Substitutions in a nanobody designed against a RelE/ParE family toxin

The nanobody covered a largely hydrophobic patch of strands on its target, along with the neighbouring loops and helices. The target was a type II toxin-antitoxin system RelE/ParE family toxin from a Planctomycetota bacterium. All structures and outcomes here were computed, and none was measured in a lab.

Target sequence: MSRVVLSEAARFDRREITAYTVERFGLAQARRLRDRFEATLNSLAESPLIGRTNEELDPPGRSFRYFVVMKSFIIVYEPTDAGIRVARLLHGARNLAAELDRDAGDED

Starting nanobody: QVQLVESGGGLVQAGGSLRLSCTASGRTFGILLWAWFRQAPGKEREFLATVIVINDYTYYMDSVKGRFTISRDKGKNTVYLQMDSLKPEDTAVYYCTALVVSRDFDYYWGQGTQVTVSS

Predicted structure:
């Protein structure tokens, strides 16, 4: 069966993006984002080779695939026998803003 | 392990233009995206623009959209910020940053370059 497996880092990324979206844009927008991510991940699990490879982006010993969602989110994943394993879920502007907020020491 | 160096800052009159450059050096790494930030005296650091490497998608804050253009040179590990129609309010230290594929996906920051826009 096709499967989507999120790494611990990817689960953290998803929570961070969701929390940021709820705070800035409300629950309705956060639900739409969740649904779009879920649909996209399921599609990647059905066709794991659709994401682009880029040797310039890969660390030594790893070969990731990269798929862009809604123009600004990046799904970083590896194909598996059953589907995909998601390494990270990234958003340029939002992830950078969240990193700056973390540097300010916000634990809650 | 990755060092970012900005250049191209300086003094310019309002309405003028500058082109900033930021070059990464160090080990061969996968840069996923580049971004530019700025910090004016007494203000918090402000995000300006980003480019996502895999598809060259760009995103701009409204305050700079239409005046600033982010671009990159494939194969040279260099990102640019073309700044046109500069205003005194654009006076700040400009920083580049890069998100790099590593075990934990690290952000790297340059030292900054001063841009001063006179009336």
């Amino acid at each position: 069966m096709s499967r989507v497996v999120l790494s611990e880092a990817a689960r953290f990324d998803r929570r961070e993006i969701t929390a940021y979206t709820v705070e800035r844009f409300g629950l309705a927008q956060a639900r739409r984002l969740r649904d779009r991510f879920e649909a996209t991940l399921n599609s990647l699990a059905e066709s794991p080779l659709i994401g682009r490879t880029n040797e310039e982006l890969d660390p030594p010993g790893r070969s990731f695939r990269y798929f862009v969602v809604m123009k600004s989110f990046i799904i970083v994943y590896e194909p598996t026998d059953a589907g995909i394993r998601v390494a990270r879920l990234l958003h340029g502007a939002r992830n950078l803003a969240a990193e700056l907020d973390r540097d300010a020491g916000d634990e809650d | 392990q990755v060092q970012l160096v900005e250049s191209g800052g300086g003094l310019v009159q309002a309405g003028g233009s500058l082109r900033l450059s930021c070059t990464a050096s160090g080990r061969t790494f996968g840069i996923l995206l580049w971004a530019w930030f700025r910090q004016a005296p007494g203000k918090e650091r402000e995000f300006l623009a980003t480019v996502i490497v895999i598809n060259d998608y760009t995103y701009y804050m409204d305050s700079v959209k239409g005046r600033f253009t982010i671009s990159r040179d494939k194969g040279k590990n260099t990102v640019y910020l073309q700044m046109d129609s500069l205003k005194p309010e654009d006076t700040a230290v400009y920083y580049c940053t890069a998100l790099v594929v590593s075990r934990d996906f690290d952000y790297y920051w340059g030292q900054g370059t001063q841009v001063t826009v006179s009336s």

Residues are numbered sequentially along each chain, not by an antibody scheme. At each step a script made substitutions in the reference, meaning the best nanobody up to that point.

Step 1 changed G to I at position 30 and L to Y at position 32, both in CDR1. G30 had formed a backbone hydrogen bond with target E56, and L32 had rested against target L57 and Y66. Relative to the reference, the pair made a poorer predicted binder. No reliable pose emerged, so crowding by the larger side chains was only a guess.

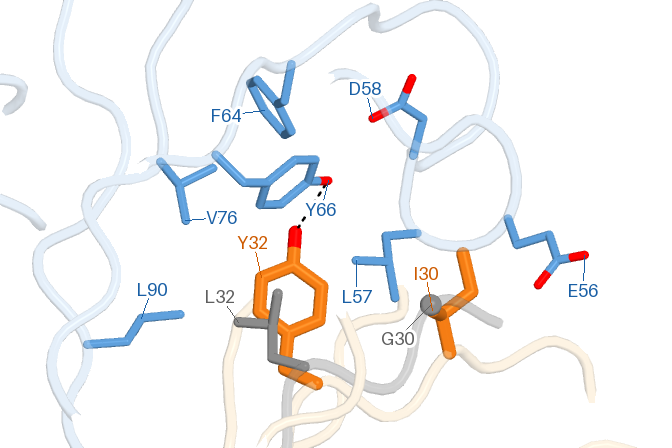
G to I at position 30 and L to Y at position 32 near target E56, L57 and Y66, with old side chains gray, new ones orange and target residues blue. In every panel, a dashed line is a polar contact in that particular model; some don't hold up in repeat predictions, and the text doesn't count them.

Step 2 changed F to S at position 29 in CDR1 and I to N at position 52 in CDR2. F29 had grazed target E56, while I52 had lain against target S72 and I74. The computed verdict was a large improvement, and this design became the reference. S29 met target E56 and hydrogen-bonded to its backbone, while binder G30 lost its bond there. N52 kept target I74, and binder I54, Y59 and L99 gained target V68, H91 and L90 respectively. A small polar residue probably suited the acidic edge of the site, though either substitution could have produced the gain.

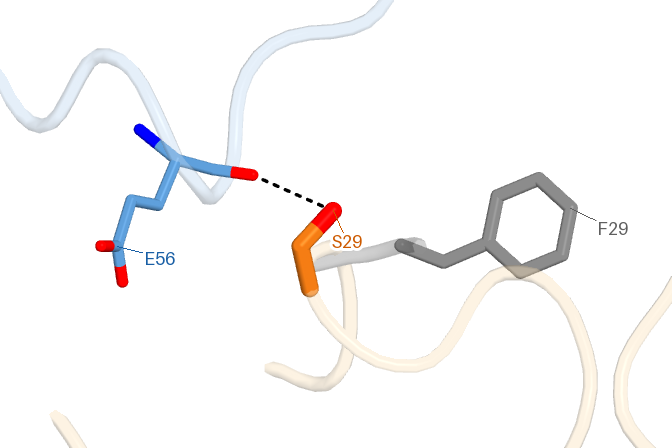
F to S at position 29 beside target E56, with the old binder laid onto the variant's pose.

Step 3 changed I to T at position 31 in CDR1 and F to E at position 105 in CDR3. I31 had only brushed target L57, whereas F105 had nestled among target F64, V76, A87 and R88. Predicted binding went down. T31 remained marginal, and E105 made a salt bridge and a backbone hydrogen bond to target R88 but left the other partners. The charge pair apparently did not repay the lost hydrophobic packing.

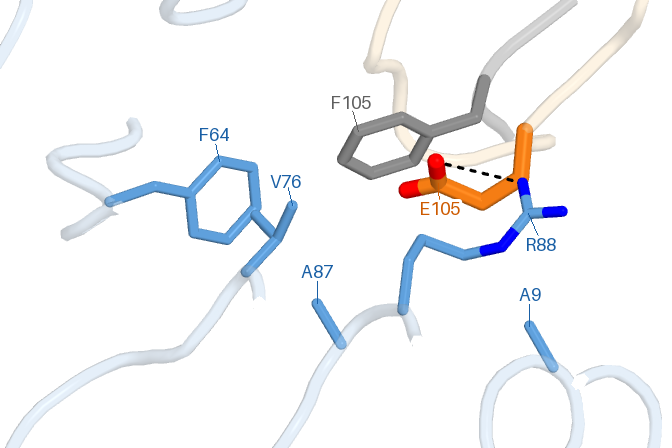
F to E at position 105, with target F64, V76, A87 and R88.

Step 4 changed F to Y at position 105 and Y to F at position 107, both in CDR3. F105 had occupied that same pocket, and Y107 had leaned on target helix residues L96 and E99. In the prediction, the pair seemed to hurt binding badly. F107 kept both partners, but Y105 held only target R88, suggesting that the pocket had no place for a hydroxyl.

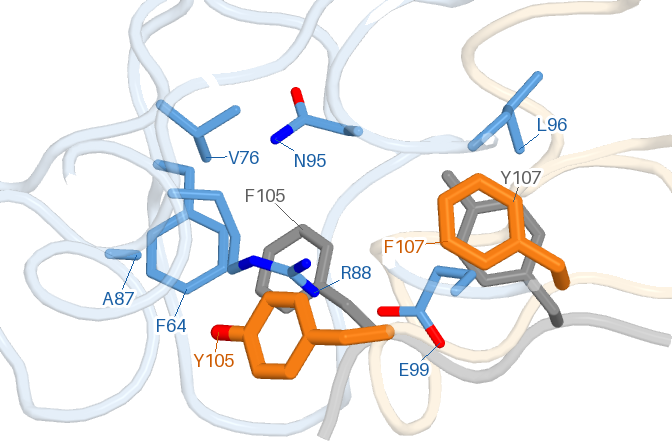
F to Y at position 105 and Y to F at position 107, with target F64, V76, R88, L96 and E99.

Step 5 changed I to D at position 54 and Y to S at position 59, both in CDR2. I54 had covered target Y66, V68 and I74, and Y59 had touched target H91 and A93. The predicted call was greatly reduced binding, and the nanobody could not be placed with confidence. Burying a charge against hydrophobic strands was a likely cost, as was removing an aromatic ring.

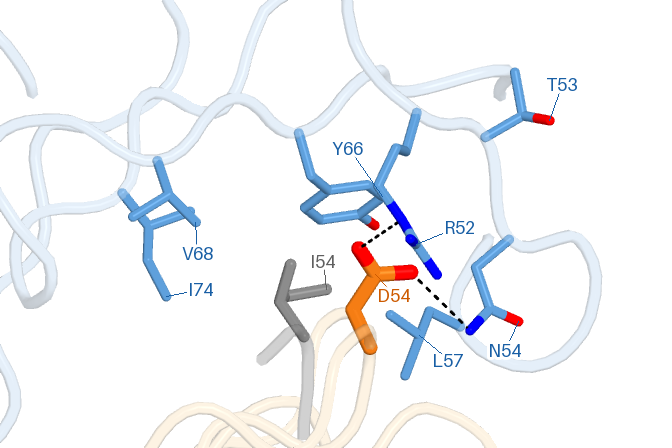
I to D at position 54, with target L57, Y66, V68 and I74.

Step 6 changed I to P at position 54 and Y to M at position 107. I54 had sat on those strands, and Y107 on target L96 and E99. The result was a far poorer predicted binder than the reference, with no dependable pose. Proline may have distorted CDR2, and methionine may have been a poor stand-in for a flat ring.

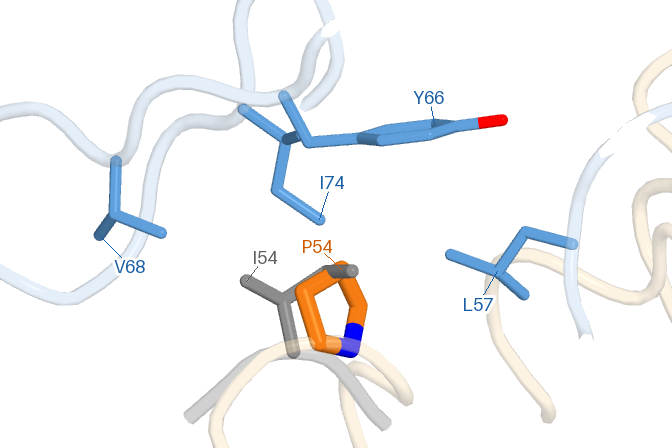
I to P at position 54, with target L57, Y66, V68 and I74.

Step 7 changed S to K at position 29 and N to D at position 55 in CDR2. S29 had bonded to the backbone of target E56, while N55 had touched target V68 and bonded to the backbone of target K71. The modelled verdict was impairment. Both hydrogen bonds disappeared, and binder I54 lost target I74 while gaining a backbone bond to target R52. Although each new charge was opposite to that of a nearby target residue, neutral groups bonding to backbone seemed to serve better.

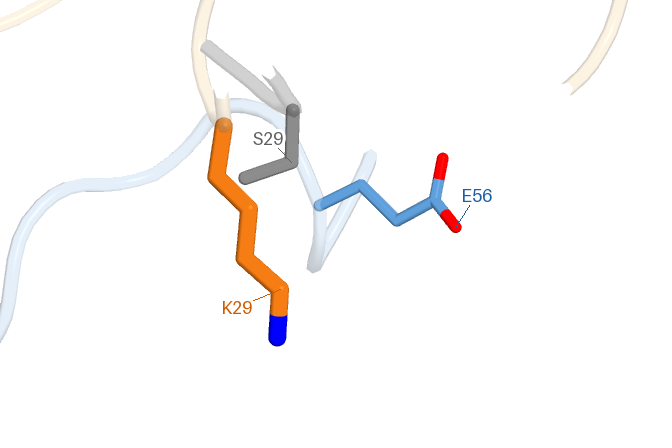
S to K at position 29 beside target E56.

Step 8 changed N to I at position 52, restoring the starting residue, and Y to K at position 57 in CDR2. N52 had contacted target I74, and Y57 had lain along target K71 and S72. Expected binding fell sharply, and no trustworthy pose was found. Lysine may have been repelled by target K71, but the reversion may also have undone part of the earlier gain.

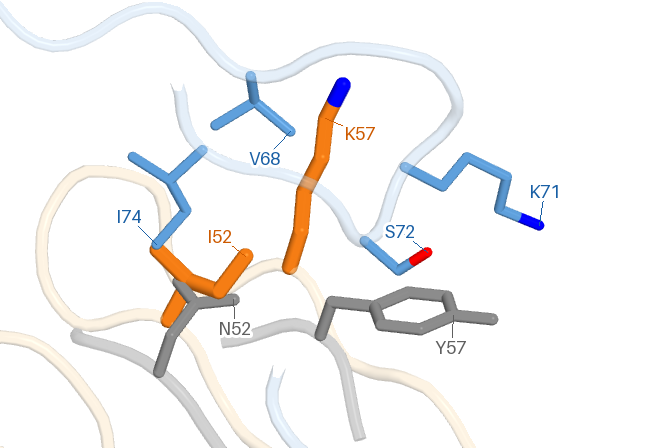
N to I at position 52 and Y to K at position 57, with target K71, S72 and I74.

Step 9 changed L to V at position 32 and L to F at position 33 in CDR1. L32 had pressed on target Y66, and L33 had just reached target G92. The pair appeared to do great harm to computed binding. F33 spread over target I74, L90, H91 and G92, while V32 traded target Y66 for L57. Binder V53 and N55 lost their packing against target L57 and V68, so the bulky ring may have won its contacts by displacing CDR2.

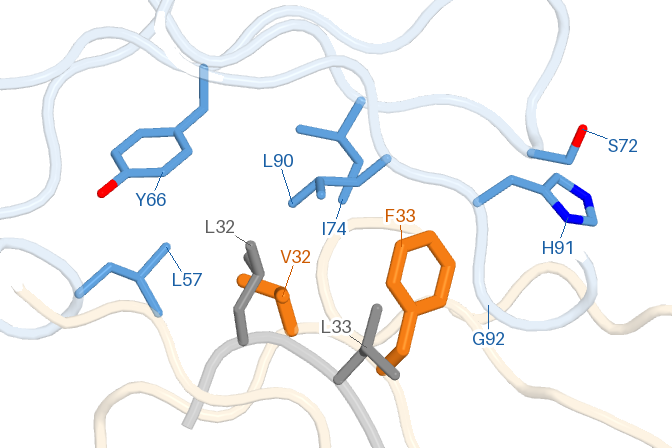
L to V at position 32 and L to F at position 33, with target L57, Y66, I74, L90 and G92.

Step 10 changed S to T at position 29 and T to R at position 50 in CDR2. S29 had hydrogen-bonded to target E56, and T50 had abutted target G92. The prediction called for much weaker binding and left the pose uncertain. Arginine was plausibly too long for the space beside that target loop, although the added methyl at position 29 could not be excluded as a cause.

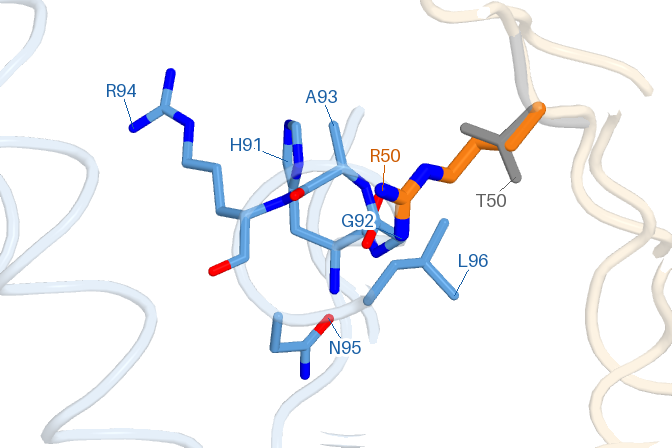
T to R at position 50 near target H91, G92 and A93, with the variant laid onto the earlier design's pose.

Step 11 changed Y to H at both position 57 and position 107. Y57 had contacted target K71 and S72, and Y107 target L96 and E99. Against the reference, this made a weaker predicted binder. H57 only skimmed target K71, and H107 kept only target L96. The smaller rings probably covered these surfaces less fully.

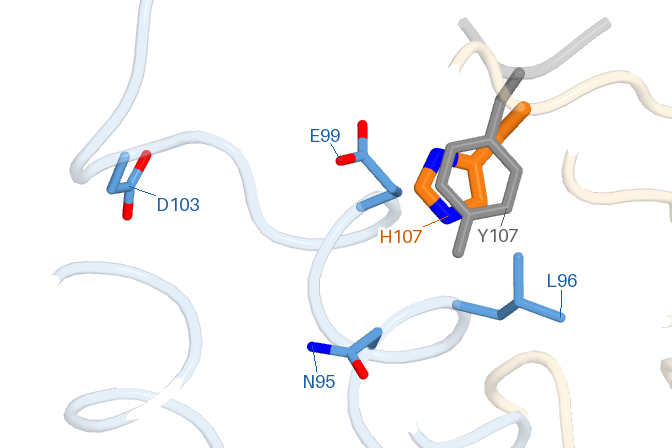
Y to H at position 107, with target N95, L96 and E99.

Step 12 changed L to I at position 33 and S to T at position 102 in CDR3. The old residues had made glancing contact with target G92 and P59 respectively. The predicted verdict was improvement, and both substitutions passed into the reference. I33 settled against target L90 and G92, and binder L32 gained target I74, while T102 stayed peripheral. This pointed to a better fit of the β-branched isoleucine, though it was not tested alone.

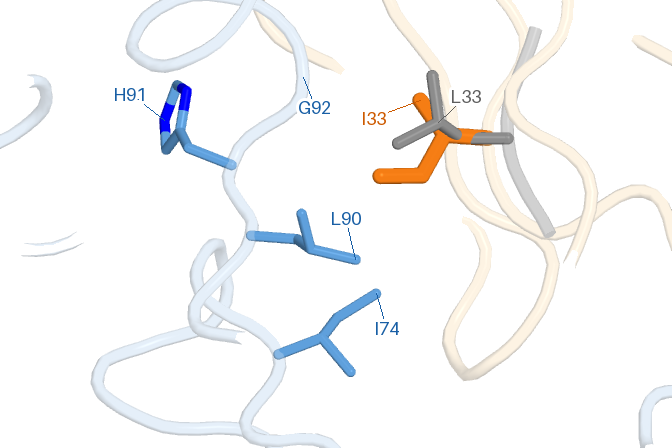
L to I at position 33, with target I74, L90, H91 and G92.

Step 13 changed G to N at position 30 and F to Y at position 105. G30 had lightly touched target E56 and L57, and F105 had filled the pocket of target F64, V76, A87 and R88. Modelled binding dropped steeply. N30 met target L57, but binder R27 lost its hydrogen bonds to the backbone of target L57 and D58. Y105 again kept only target R88, strengthening the suspicion about its hydroxyl.

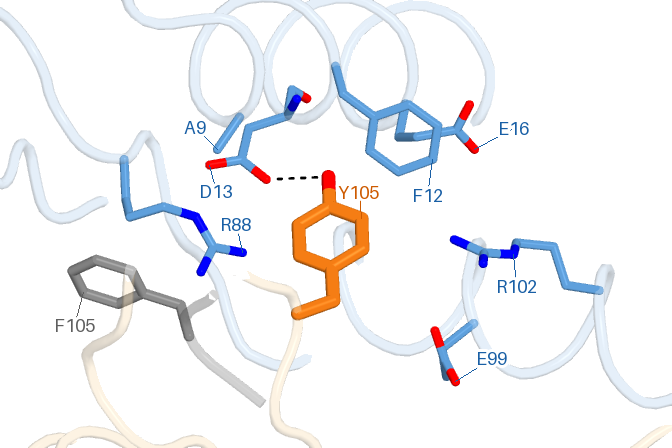
F to Y at position 105 with target F12, E16, R88 and E99, the old binder laid onto the variant's pose.

Step 14 changed T to G at position 50 and Y to R at position 107. T50 had brushed target H91, G92 and A93, and Y107 had rested on target L96 and E99. The pair seemed to hurt predicted binding. G50 made no lasting contact, R107 kept target E99 but lost L96, and binder I33 lost target L90. A complementary charge apparently could not make up for the lost packing.

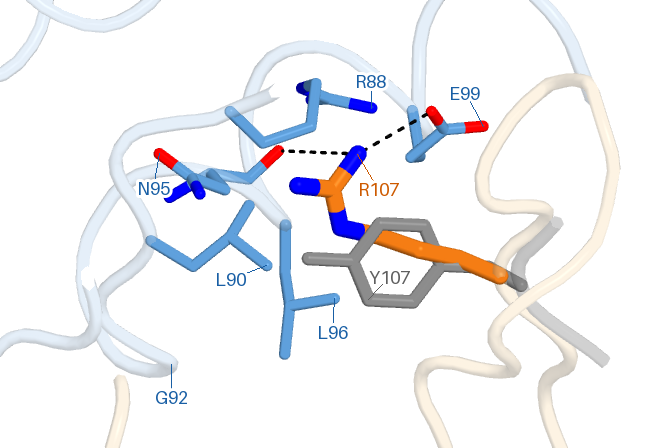
Y to R at position 107, with target L90, L96 and E99.

Step 15 changed R to D at position 27 in CDR1 and L to D at position 99 in CDR3. R27 had bonded to the backbone of target L57 and D58, and L99 had covered target L90. The computed call was a large reduction in binding. The pose shifted, D27 found no steady partner, D99 scarcely reached target L90, and binder S29 let go of target E56. Aspartate probably suited neither the acidic edge nor the hydrophobic centre.

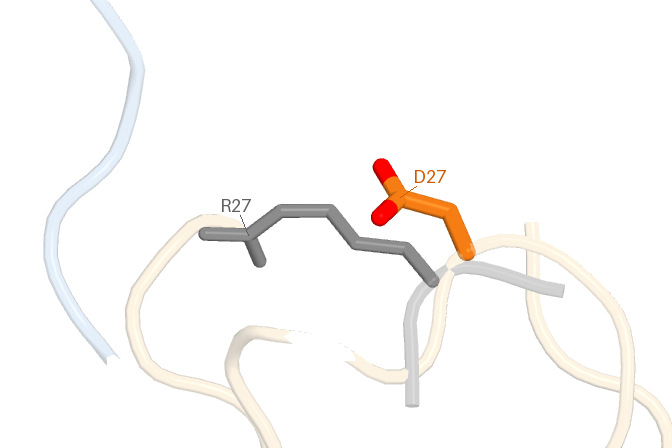
R to D at position 27, with the old binder laid onto the variant's pose and no target residue close enough to draw.

Step 16 changed A to E at position 35 in CDR1 and V to D at position 101 in CDR3. A35 had grazed target L96, and V101 had sat against target L57 and F64. The variant was predicted to bind far more poorly than the reference and had no convincing pose. Both substitutions put carboxylates beside nonpolar residues, where shedding water was probably costly.

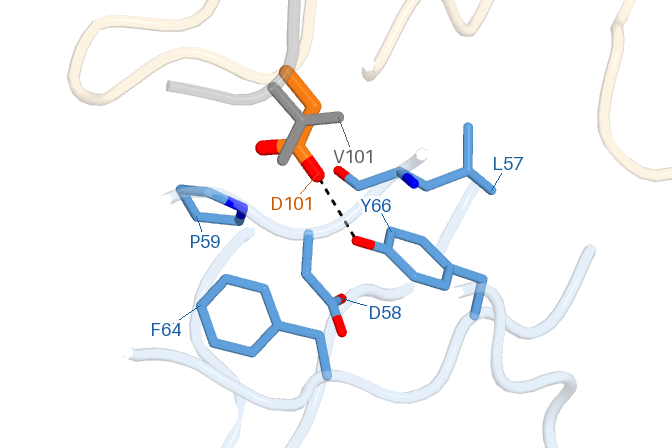
V to D at position 101, with target L57, D58 and F64.

The best design came from step 12 and carried F to S at position 29, L to I at position 33, I to N at position 52 and S to T at position 102. It was predicted to bind far better than the start, with moderate confidence in its modelled interface.

Final nanobody: QVQLVESGGGLVQAGGSLRLSCTASGRTSGILIWAWFRQAPGKEREFLATVNVINDYTYYMDSVKGRFTISRDKGKNTVYLQMDSLKPEDTAVYYCTALVVTRDFDYYWGQGTQVTVSS

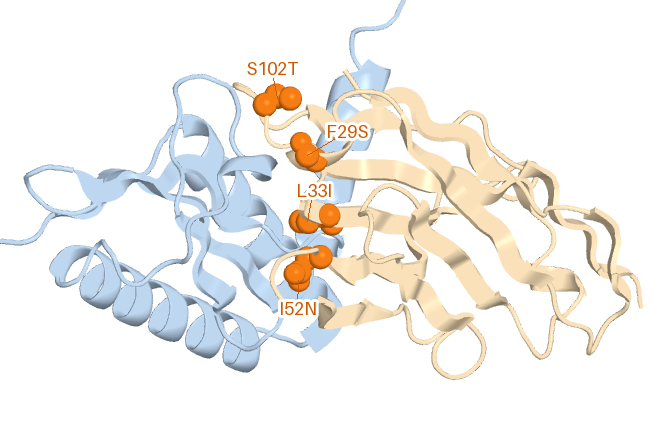
The final complex, with the target pale blue, the binder pale orange and side chains that differ from the start as orange spheres.

Because substitutions came in pairs, preferences at single positions remained inferences. Over the target's strands and nearby L57, the predictions favored closely fitting hydrophobic side chains: binder L32, I33, I54, L99, V101 and F105. They favored tyrosines at binder positions 57, 59 and 107, the last covering a target helix alongside the untested framework residues F37 and W109. Polar residues were favored where they could reach target backbone, as binder R27, S29 and N55 did, and the best design also kept N52 and the small G30 and T50. The predictions argued against charges on the hydrophobic patch, a hydroxyl on the ring at binder position 105, smaller rings in place of the tyrosines, and extra bulk at binder positions 30, 33 and 50.